The binder, a nanobody, covered a patch of a DUF4157 domain-containing protein from Gammaproteobacteria where two loops flank hydrophobic side chains from helices and strands. One loop and its adjoining helix carry glutamates, while the other loop presents a lysine.

Target sequence: MKDLNSYLHLVVLWAKKHHDLIQEQGAELNEEGMEMARSVGVAEPERIRIMLVDEIPFQEDPVVYSLAKSVGMLSGQVSGITFGHSIYIVKACQSARLYSHEFRHVHQYEVLGSIGAFMDVYLEQVMTFGYHQAPLEKDARQFEAGP

Starting nanobody: QVQLVESGGGLVQAGGSLRLSCAASGRISRNTVMGWYRQAPGKQRELVAAIRGDGRTNYGDFVKGRFTISRGNAKNTVYLQMNSLSVEDTAVYYCAAFIPLITDVDIGDAAYYSYWGQGTQVTVSS

In silico complex, binder last:
């Protein structure tokens, strides 16, 4: 089985690539979006950029795709993913629940300080507990806006 | 949570008029976008009209000035006044809504709409 450290470098490179693309092309939050982001702990909501996509581009990188599949991330539809202050949202899956979930990940990135620091923690958690039981994912679910 | 209830559908002769209403309840903000879509059997759901919180509107191309969307501020209600109806207007009409969280959304794109009513039938007889 491949070593976690060999995956970390590649996942961080992929995450930074998409972070930068979303920062360049993504939309800003409006006042309602800023309020929601603050409500889940985001300190700098003005930095958030959101790119609406038909699907999240996991298959672009075979190593990232294989890792996401192996930890159970791809067993259902992946509706959003966060890289620092950059977020992909699948257009057809938009909801208050989804946005609040991803904004909580932005807060987690702010606390941990960098994409690299976040991924170091996150990958260890998903490899140890699986995707659904990873503490960072459980934290984000606690802060979801309800129906 | 936004719940949408349509009313005002029914049978009307070609050339006639109908007024549809949609009452929204639950979490509504002044930024809430509301609109009407329609779907005839075997066809894709298509935009009829949409209205932003600030009153700006979008209409589907087939409307050609025959329909008017309006909004009752105090009651979170939107109306669709439909004039000069033809048999091609026969469809189920759905009220739809979403609360935008990002700037520069296209309110004519159905994918943004998170909340949908159950629909009201409009049938235009020749």

Every structure and every effect on binding described here was computed rather than measured. Residues are numbered sequentially along each chain, not by an antibody scheme, and belong to the nanobody unless marked as the target's. Each design was built on the running best, initially the starting nanobody, and compared with it.

## Design 1

The first design carried Leu101Ile/Ser114Arg, both in CDR3. Leu101 lay against target Glu32, Gly33, Met36 and Tyr99, and Ser114 hydrogen-bonded to the backbone of target Gln94. The predicted outcome for binding was a decline. Ile101 exchanged target Glu32 and Met36 for Phe103, and Arg114 lost the hydrogen bond. Either loss could have been responsible.

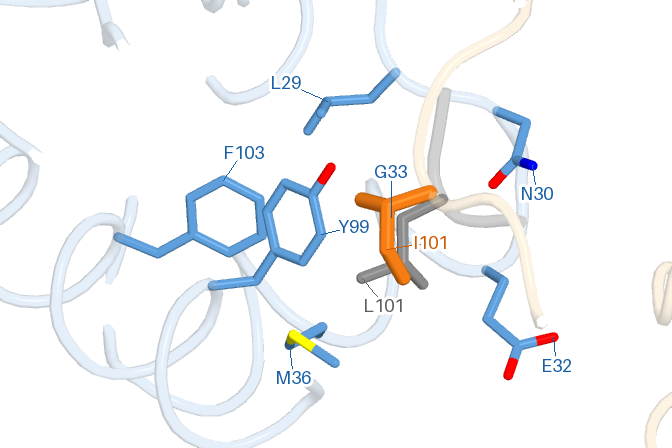
Leu101Ile near target Glu32, Met36, Tyr99 and Phe103, with the old side chain gray, the new one orange and target residues blue. In every panel, a dashed line is a polar contact in that particular model; a bond that most other predictions lack is treated as absent in the text.

## Design 2

Ser29Asn/Pro100Gln/Ser114Ile replaced residues that hydrogen-bonded to target Glu32, Asn30 and Gln94, respectively. This variant was predicted to be less able to bind. The first two bonds survived, but Ile114 merely rested against target Gln94 and Ser95, making the missing serine hydroxyl a plausible cause.

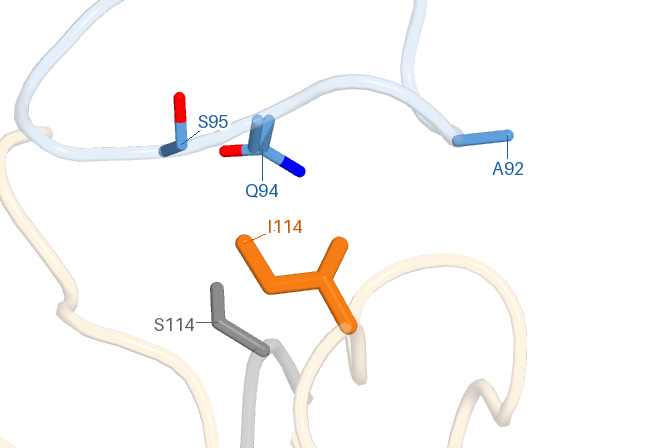
Ser114Ile beside target Ala92, Gln94 and Ser95.

## Design 3

Pro100His/Asp109Lys/Ser114Tyr altered the partners of target Asn30, Lys91 and Gln94, with Asp109 having formed a salt bridge. The model suggested far lower affinity and could not place the nanobody reliably. A lysine facing target Lys91 might have been repelled, but there were no dependable contacts to confirm it.

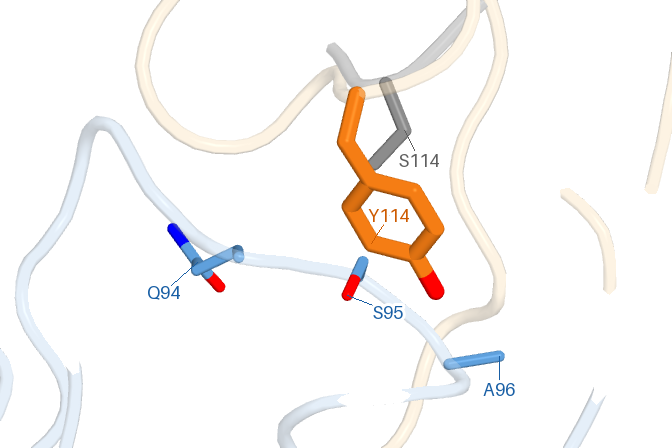
Ser114Tyr with target Gln94, Ser95 and Ala96.

## Design 4

The next change was Asn31Ser/Ile99Pro. Asn31, in CDR1, only grazed target Glu32, while Ile99 leaned on it. The predicted outcome was essentially no change in binding, so the starting nanobody remained the running best.

Ser31 hydrogen-bonded to target Glu32, Pro99 met target Gln94 and Ser95, and Arg30 gained a salt bridge to target Glu35. Losses elsewhere, including the bridge from Asp109 to target Lys91, may have cancelled these gains.

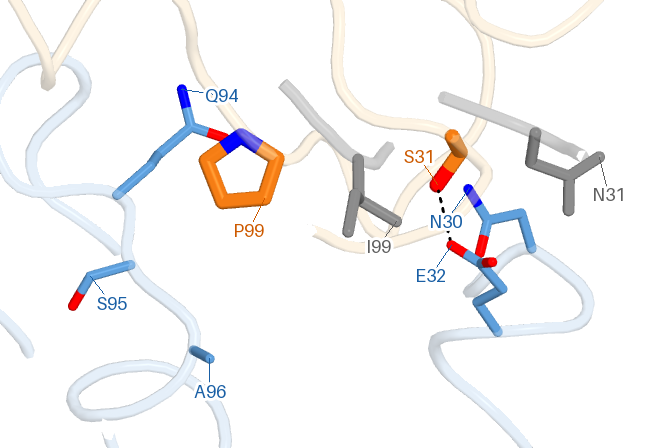
Ile99Pro and Asn31Ser among target Glu32, Gln94 and Ser95.

## Design 5

Arg27Phe/Ser29Asp/Ile99Trp changed an arginine with no stable contact and two residues that touched target Glu32. The variant was expected to be far less able to bind. Neither aromatic ring found a lasting partner, and Asp29 put a negative charge beside target Glu32, probably turning a hydrogen bond into repulsion.

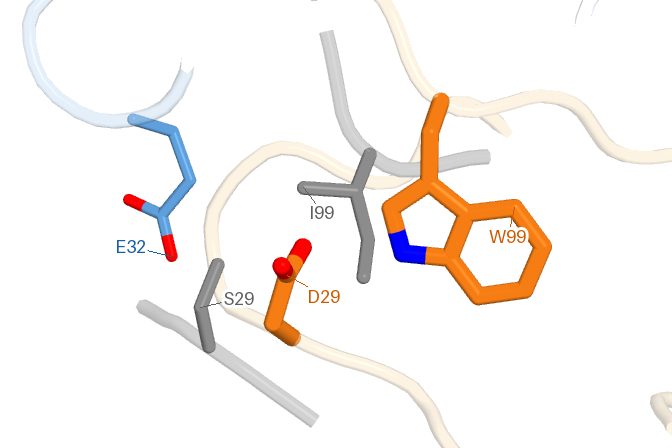
Ser29Asp and Ile99Trp with target Glu32.

## Design 6

Ser29Thr/Ile102Arg/Asp109Asn replaced the partners of target Glu32 and Lys91, along with Ile102, which nestled against target Ala27, Ile50 and Leu52. Modelled affinity was far lower, and no trustworthy binding arrangement emerged. Forcing a charged arginine onto that hydrophobic patch was a likely cost, though it was not tested alone.

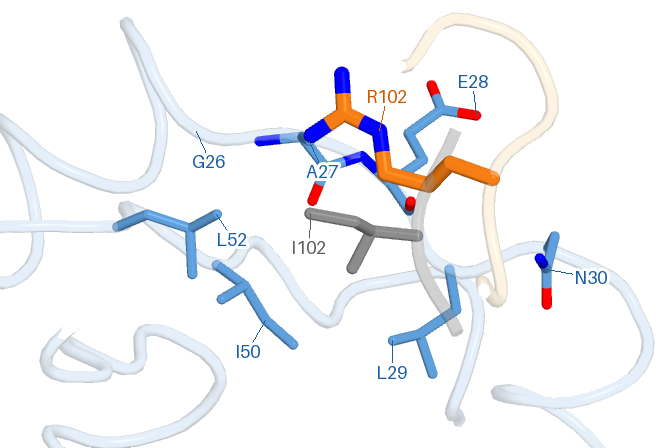
Ile102Arg, laid onto the earlier design's pose, near target Ala27, Ile50 and Leu52.

## Design 7

Leu101Tyr/Ile102Phe/Asp109Leu changed the hydrophobic residues facing target Met36 and Ile50, and the aspartate paired with target Lys91. The computed result was a decline in binding. Both rings kept the earlier contacts, with Tyr101 adding target Ala96 and Phe102 adding target Tyr99, but Leu109 held nothing steadily. The extra packing apparently did not repay the lost salt bridge or the cost of fitting larger side chains.

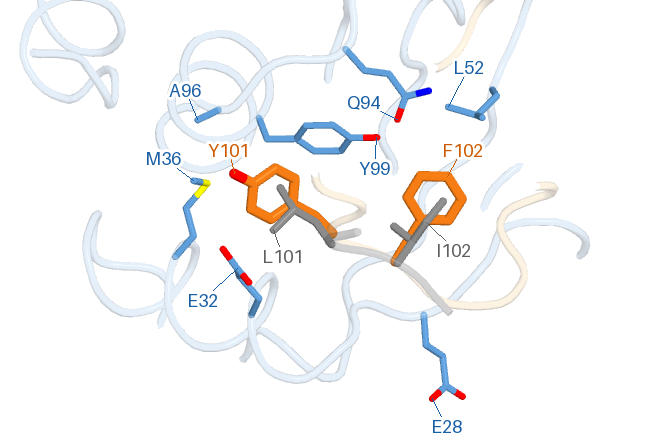
Leu101Tyr and Ile102Phe among target Met36, Leu52, Ala96 and Tyr99.

## Design 8

Ser29Phe/Leu101Phe/Ala110Pro replaced the serine bonded to target Glu32, the leucine against target Met36 and Tyr99, and an alanine without a regular partner. The variant was predicted to bind about as well and was not kept. Both phenylalanines reached target Ala96, perhaps offsetting the lost hydrogen bond, while Pro110 stayed unengaged. Phe101 preserved the leucine's contacts, suggesting that this site had room for a ring.

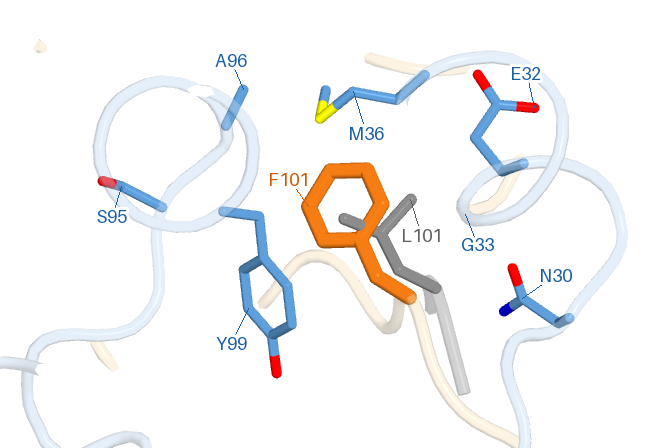
Leu101Phe beside target Met36, Ala96 and Tyr99.

## Design 9

Pro100Leu/Ile102Val/Thr103Tyr reworked the middle of CDR3. The backbones of Pro100 and Thr103 bonded to target Asn30 and Glu28, and Ile102 covered target Ala27, Ile50 and Leu52. The model suggested far higher affinity, and this design became the running best.

Both backbone bonds persisted. Val102 gave up target Leu52, but it and Tyr103 now pressed against target Glu28 and Leu29, while Ile99 reached target Gln94 and Ser95. A closer fit along the target's loops probably outweighed the loss of Asp109's salt bridge, although no single mutation could be credited.

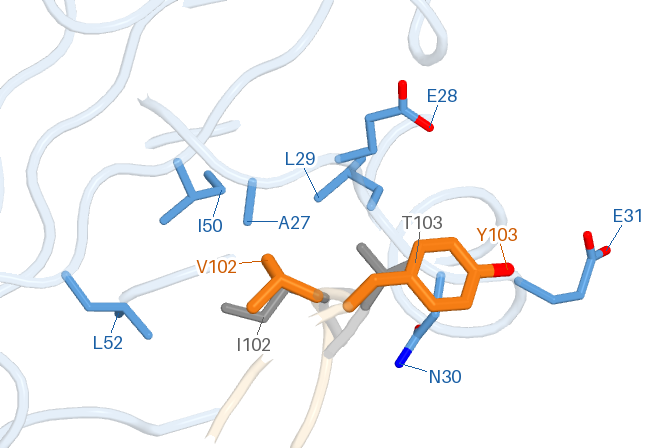
Ile102Val and Thr103Tyr along target Glu28, Leu29, Asn30 and Ile50.

## Design 10

Asn31Ser/Ile99Pro/Tyr103Lys came next. Asn31 now touched target Glu32, Ile99 met target Gln94 through Ala96 and Tyr99, and Tyr103 lay along target Glu28 through Asn30. The predicted outcome was an improvement in binding, and all three mutations were carried forward.

Lys103 kept the tyrosine's contacts and added a salt bridge to target Glu28; lysine can pack with its long hydrocarbon stem while its tip pairs with an acid. Ser31 bonded to target Glu32, and Arg30 to target Glu35. Since Asn31Ser/Ile99Pro had been neutral in design 4, the lysine seemed the likeliest contributor, though the surrounding sequence differed.

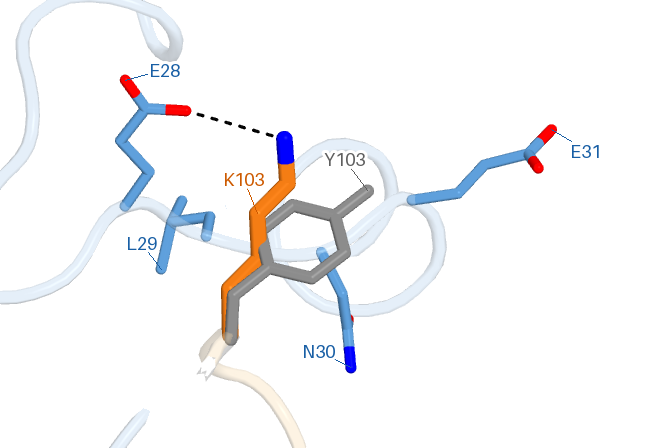
Tyr103Lys beside target Glu28, Leu29 and Asn30.

## Design 11

Val102Thr/Lys103Ser/Ser114Gly replaced the valine on target Ala27 and Ile50, the lysine paired with target Glu28, and the serine bonded to target Gln94. The variant was expected to be far less able to bind. Thr102 retained only target Ile50, Ser103 kept only its backbone bond, and Gly114 scarcely reached the target. Weakening three side-chain contacts together probably explained the drop.

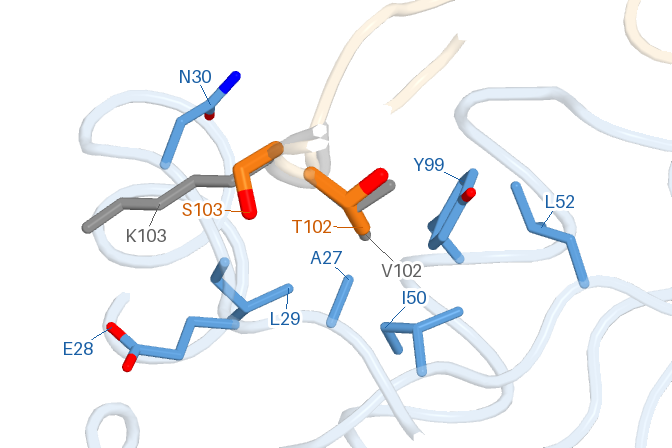
Val102Thr and Lys103Ser near target Ala27, Glu28 and Ile50.

## Design 12

Arg30Ser/Ser114Leu changed the arginine paired with target Glu35 and the serine tucked against target Ala92, Cys93 and Gln94. The model put affinity far lower than before. Ser30 only brushed target Glu32, Leu114 shifted to target Ser95, and both Ser29 and Tyr112 lost hydrogen bonds. Polar attachments appeared to have loosened on both sides of the patch.

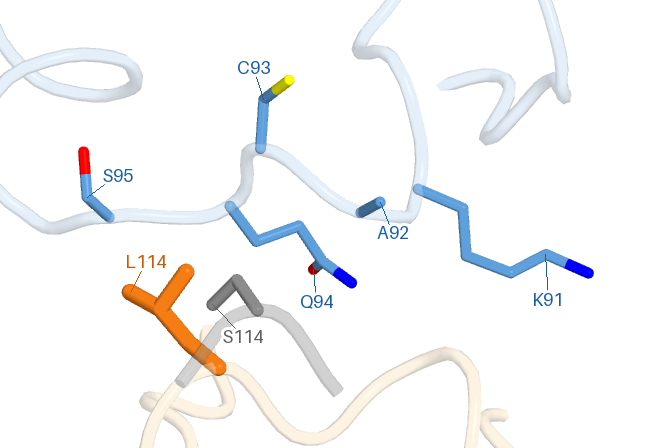
Ser114Leu beside target Lys91 through Ser95.

## Design 13

Ser29Lys/Leu101Asn/Ser114Gln altered the serines bonded to target Glu32 and Gln94 and the leucine against target Met36 and Tyr99. The computed outcome was a steep decline in binding, with the nanobody's position left uncertain. A polar asparagine would plausibly suit the leucine's hydrophobic site poorly, but the cause could not be isolated.

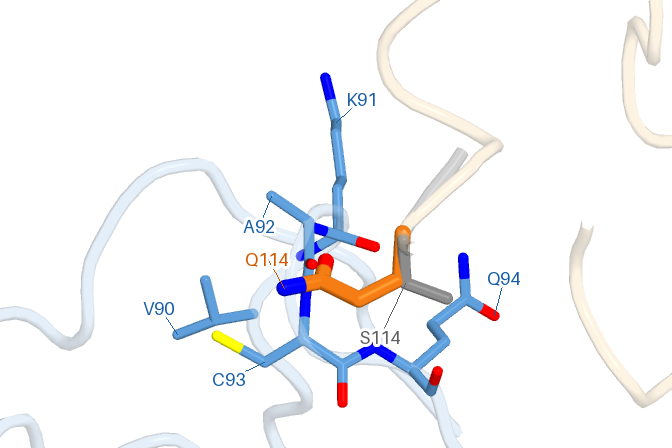
Ser114Gln, laid onto the earlier design's pose, near target Ala92, Cys93 and Gln94.

## Design 14

Lys103Asn/Ala111Met/Ser114Tyr replaced the partners of target Glu28 and Gln94, plus an alanine that skimmed target Lys91 and Ala92. The variant was predicted to bind far less well. Met111 gained a backbone bond to target Ala92, but Asn103 lost the lysine's packing and salt bridge. Tyr114 lay along target Cys93 through Ser95 without the serine's hydrogen bond. Those losses presumably dominated.

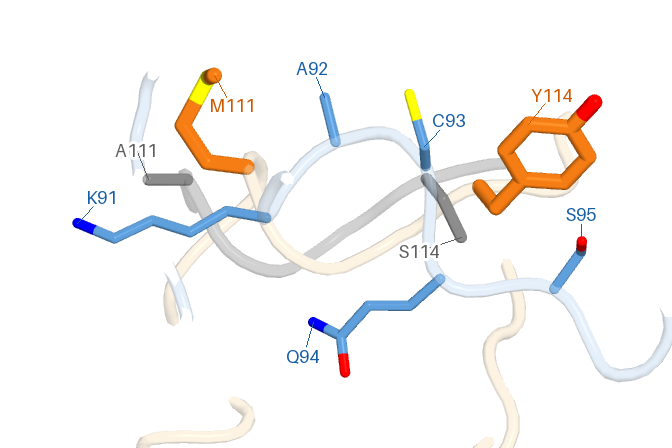
Ser114Tyr and Ala111Met along target Lys91 through Ser95.

## Design 15

Ser29Pro/Asn58Leu changed the serine bonded to target Glu32 and a CDR2 residue with no persistent contact. The model suggested higher affinity, making this the running best.

Pro29 settled on target Ala96, Pro99 reached target Tyr99, and Tyr115 met target Ser95. Proline restricts the backbone and may have steadied CDR1 in a useful shape. Leu58 remained off the interface, so contacts could not explain any part it played.

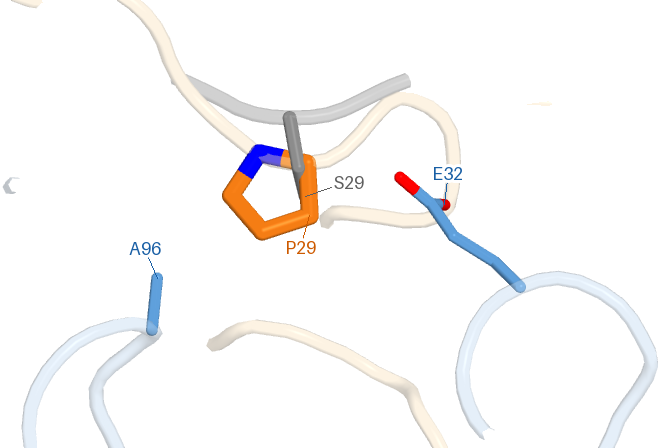
Ser29Pro with target Glu32 and Ala96.

## Design 16

Pro99Val/Val102Ile/Lys103Thr restored two starting residues and replaced the proline against target Gln94, Ser95 and Tyr99. Val102 had touched target Ala27 and Ile50, and Lys103 target Glu28 through Asn30. The predicted outcome was a large decline in binding. Ile102 regained target Leu52, but Val99 lost target Gln94. Thr103 bonded to the backbone of target Glu28 yet lacked the lysine's reach and charge, probably an important loss.

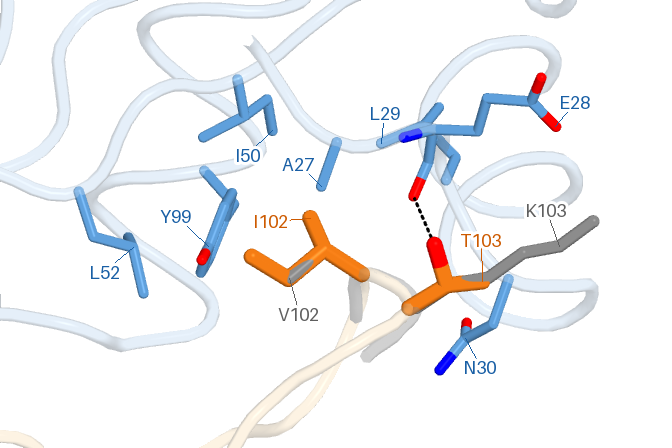
Val102Ile and Lys103Thr near target Glu28, Ile50 and Leu52.

## Design 17

Arg27Leu/Pro99Ser/Leu101Lys changed an arginine that grazed the target's C-terminus and two residues resting on target Tyr99. The variant was expected to be far less able to bind. Ser99 gained a backbone bond to target Gln94 but left target Tyr99, and Pro29 lost target Ala96. Lys101 stayed against target Gly33, Met36 and Tyr99, where shielding its charge from water was probably costly.

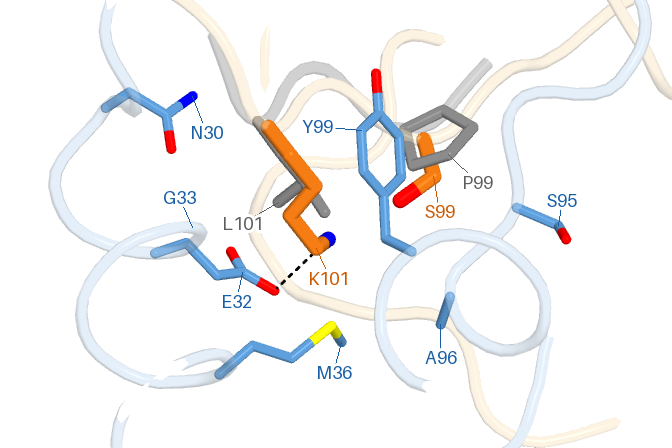
Leu101Lys and Pro99Ser among target Met36, Ser95 and Tyr99.

## Design 18

Pro29Asn/Val102Ile replaced the proline on target Ala96 and the valine on target Ala27 and Ile50. Modelled affinity was lower than before. Ile102 again added target Leu52, but Asn29 made only glancing contact, and Arg30 lost its backbone bond to target Glu32. A less settled CDR1 may have been responsible, although the isoleucine could also have contributed.

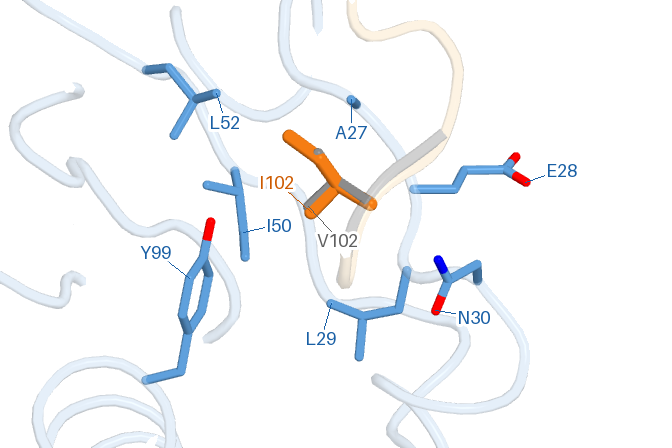
Val102Ile beside target Ala27, Ile50 and Leu52.

## What the predictions favored

The overall best was design 15, predicted to bind far better than the starting nanobody, with a confidently modelled interface. It carried Ser29Pro/Asn31Ser/Asn58Leu/Ile99Pro/Pro100Leu/Ile102Val/Thr103Lys.

Final nanobody: QVQLVESGGGLVQAGGSLRLSCAASGRIPRSTVMGWYRQAPGKQRELVAAIRGDGRTLYGDFVKGRFTISRGNAKNTVYLQMNSLSVEDTAVYYCAAFPLLVKDVDIGDAAYYSYWGQGTQVTVSS

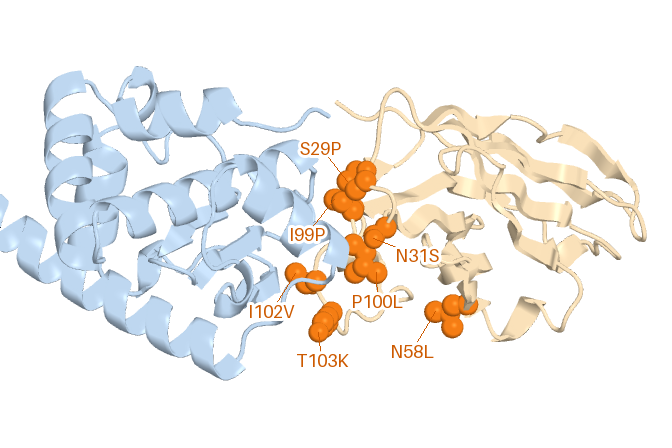
The final complex, with the target pale blue, the nanobody pale orange and side chains that differ from the start as orange spheres.

The predictions favored a CDR3 whose backbone at positions 100, 101 and 103 hydrogen-bonded to target Asn30 and Glu28. On that frame, they preferred a hydrophobic leucine at 101 against target Met36 and Tyr99, with phenylalanine apparently tolerated, and a compact valine at 102 against target Ala27 and Ile50. Position 103 suited a side chain long enough to lie along the target loop, especially a lysine that could pair with target Glu28.

At the target's other loop, the favored residues were proline at 99 and a small, hydrogen-bonding serine at 114; every design that replaced this serine fared worse. In CDR1, they were proline at 29 against target Ala96, with Arg30 and Ser31 engaging target Glu32. The salt bridge to target Lys91 appeared dispensable when the fit improved elsewhere.

Because mutations came in groups, these preferences remain inferences. With that caution, the predictions argued against charged or strongly polar residues at 101 and 102, an acid at 29 beside target Glu32, short side chains at 103, and added bulk at 114 that sacrificed its hydrogen bond.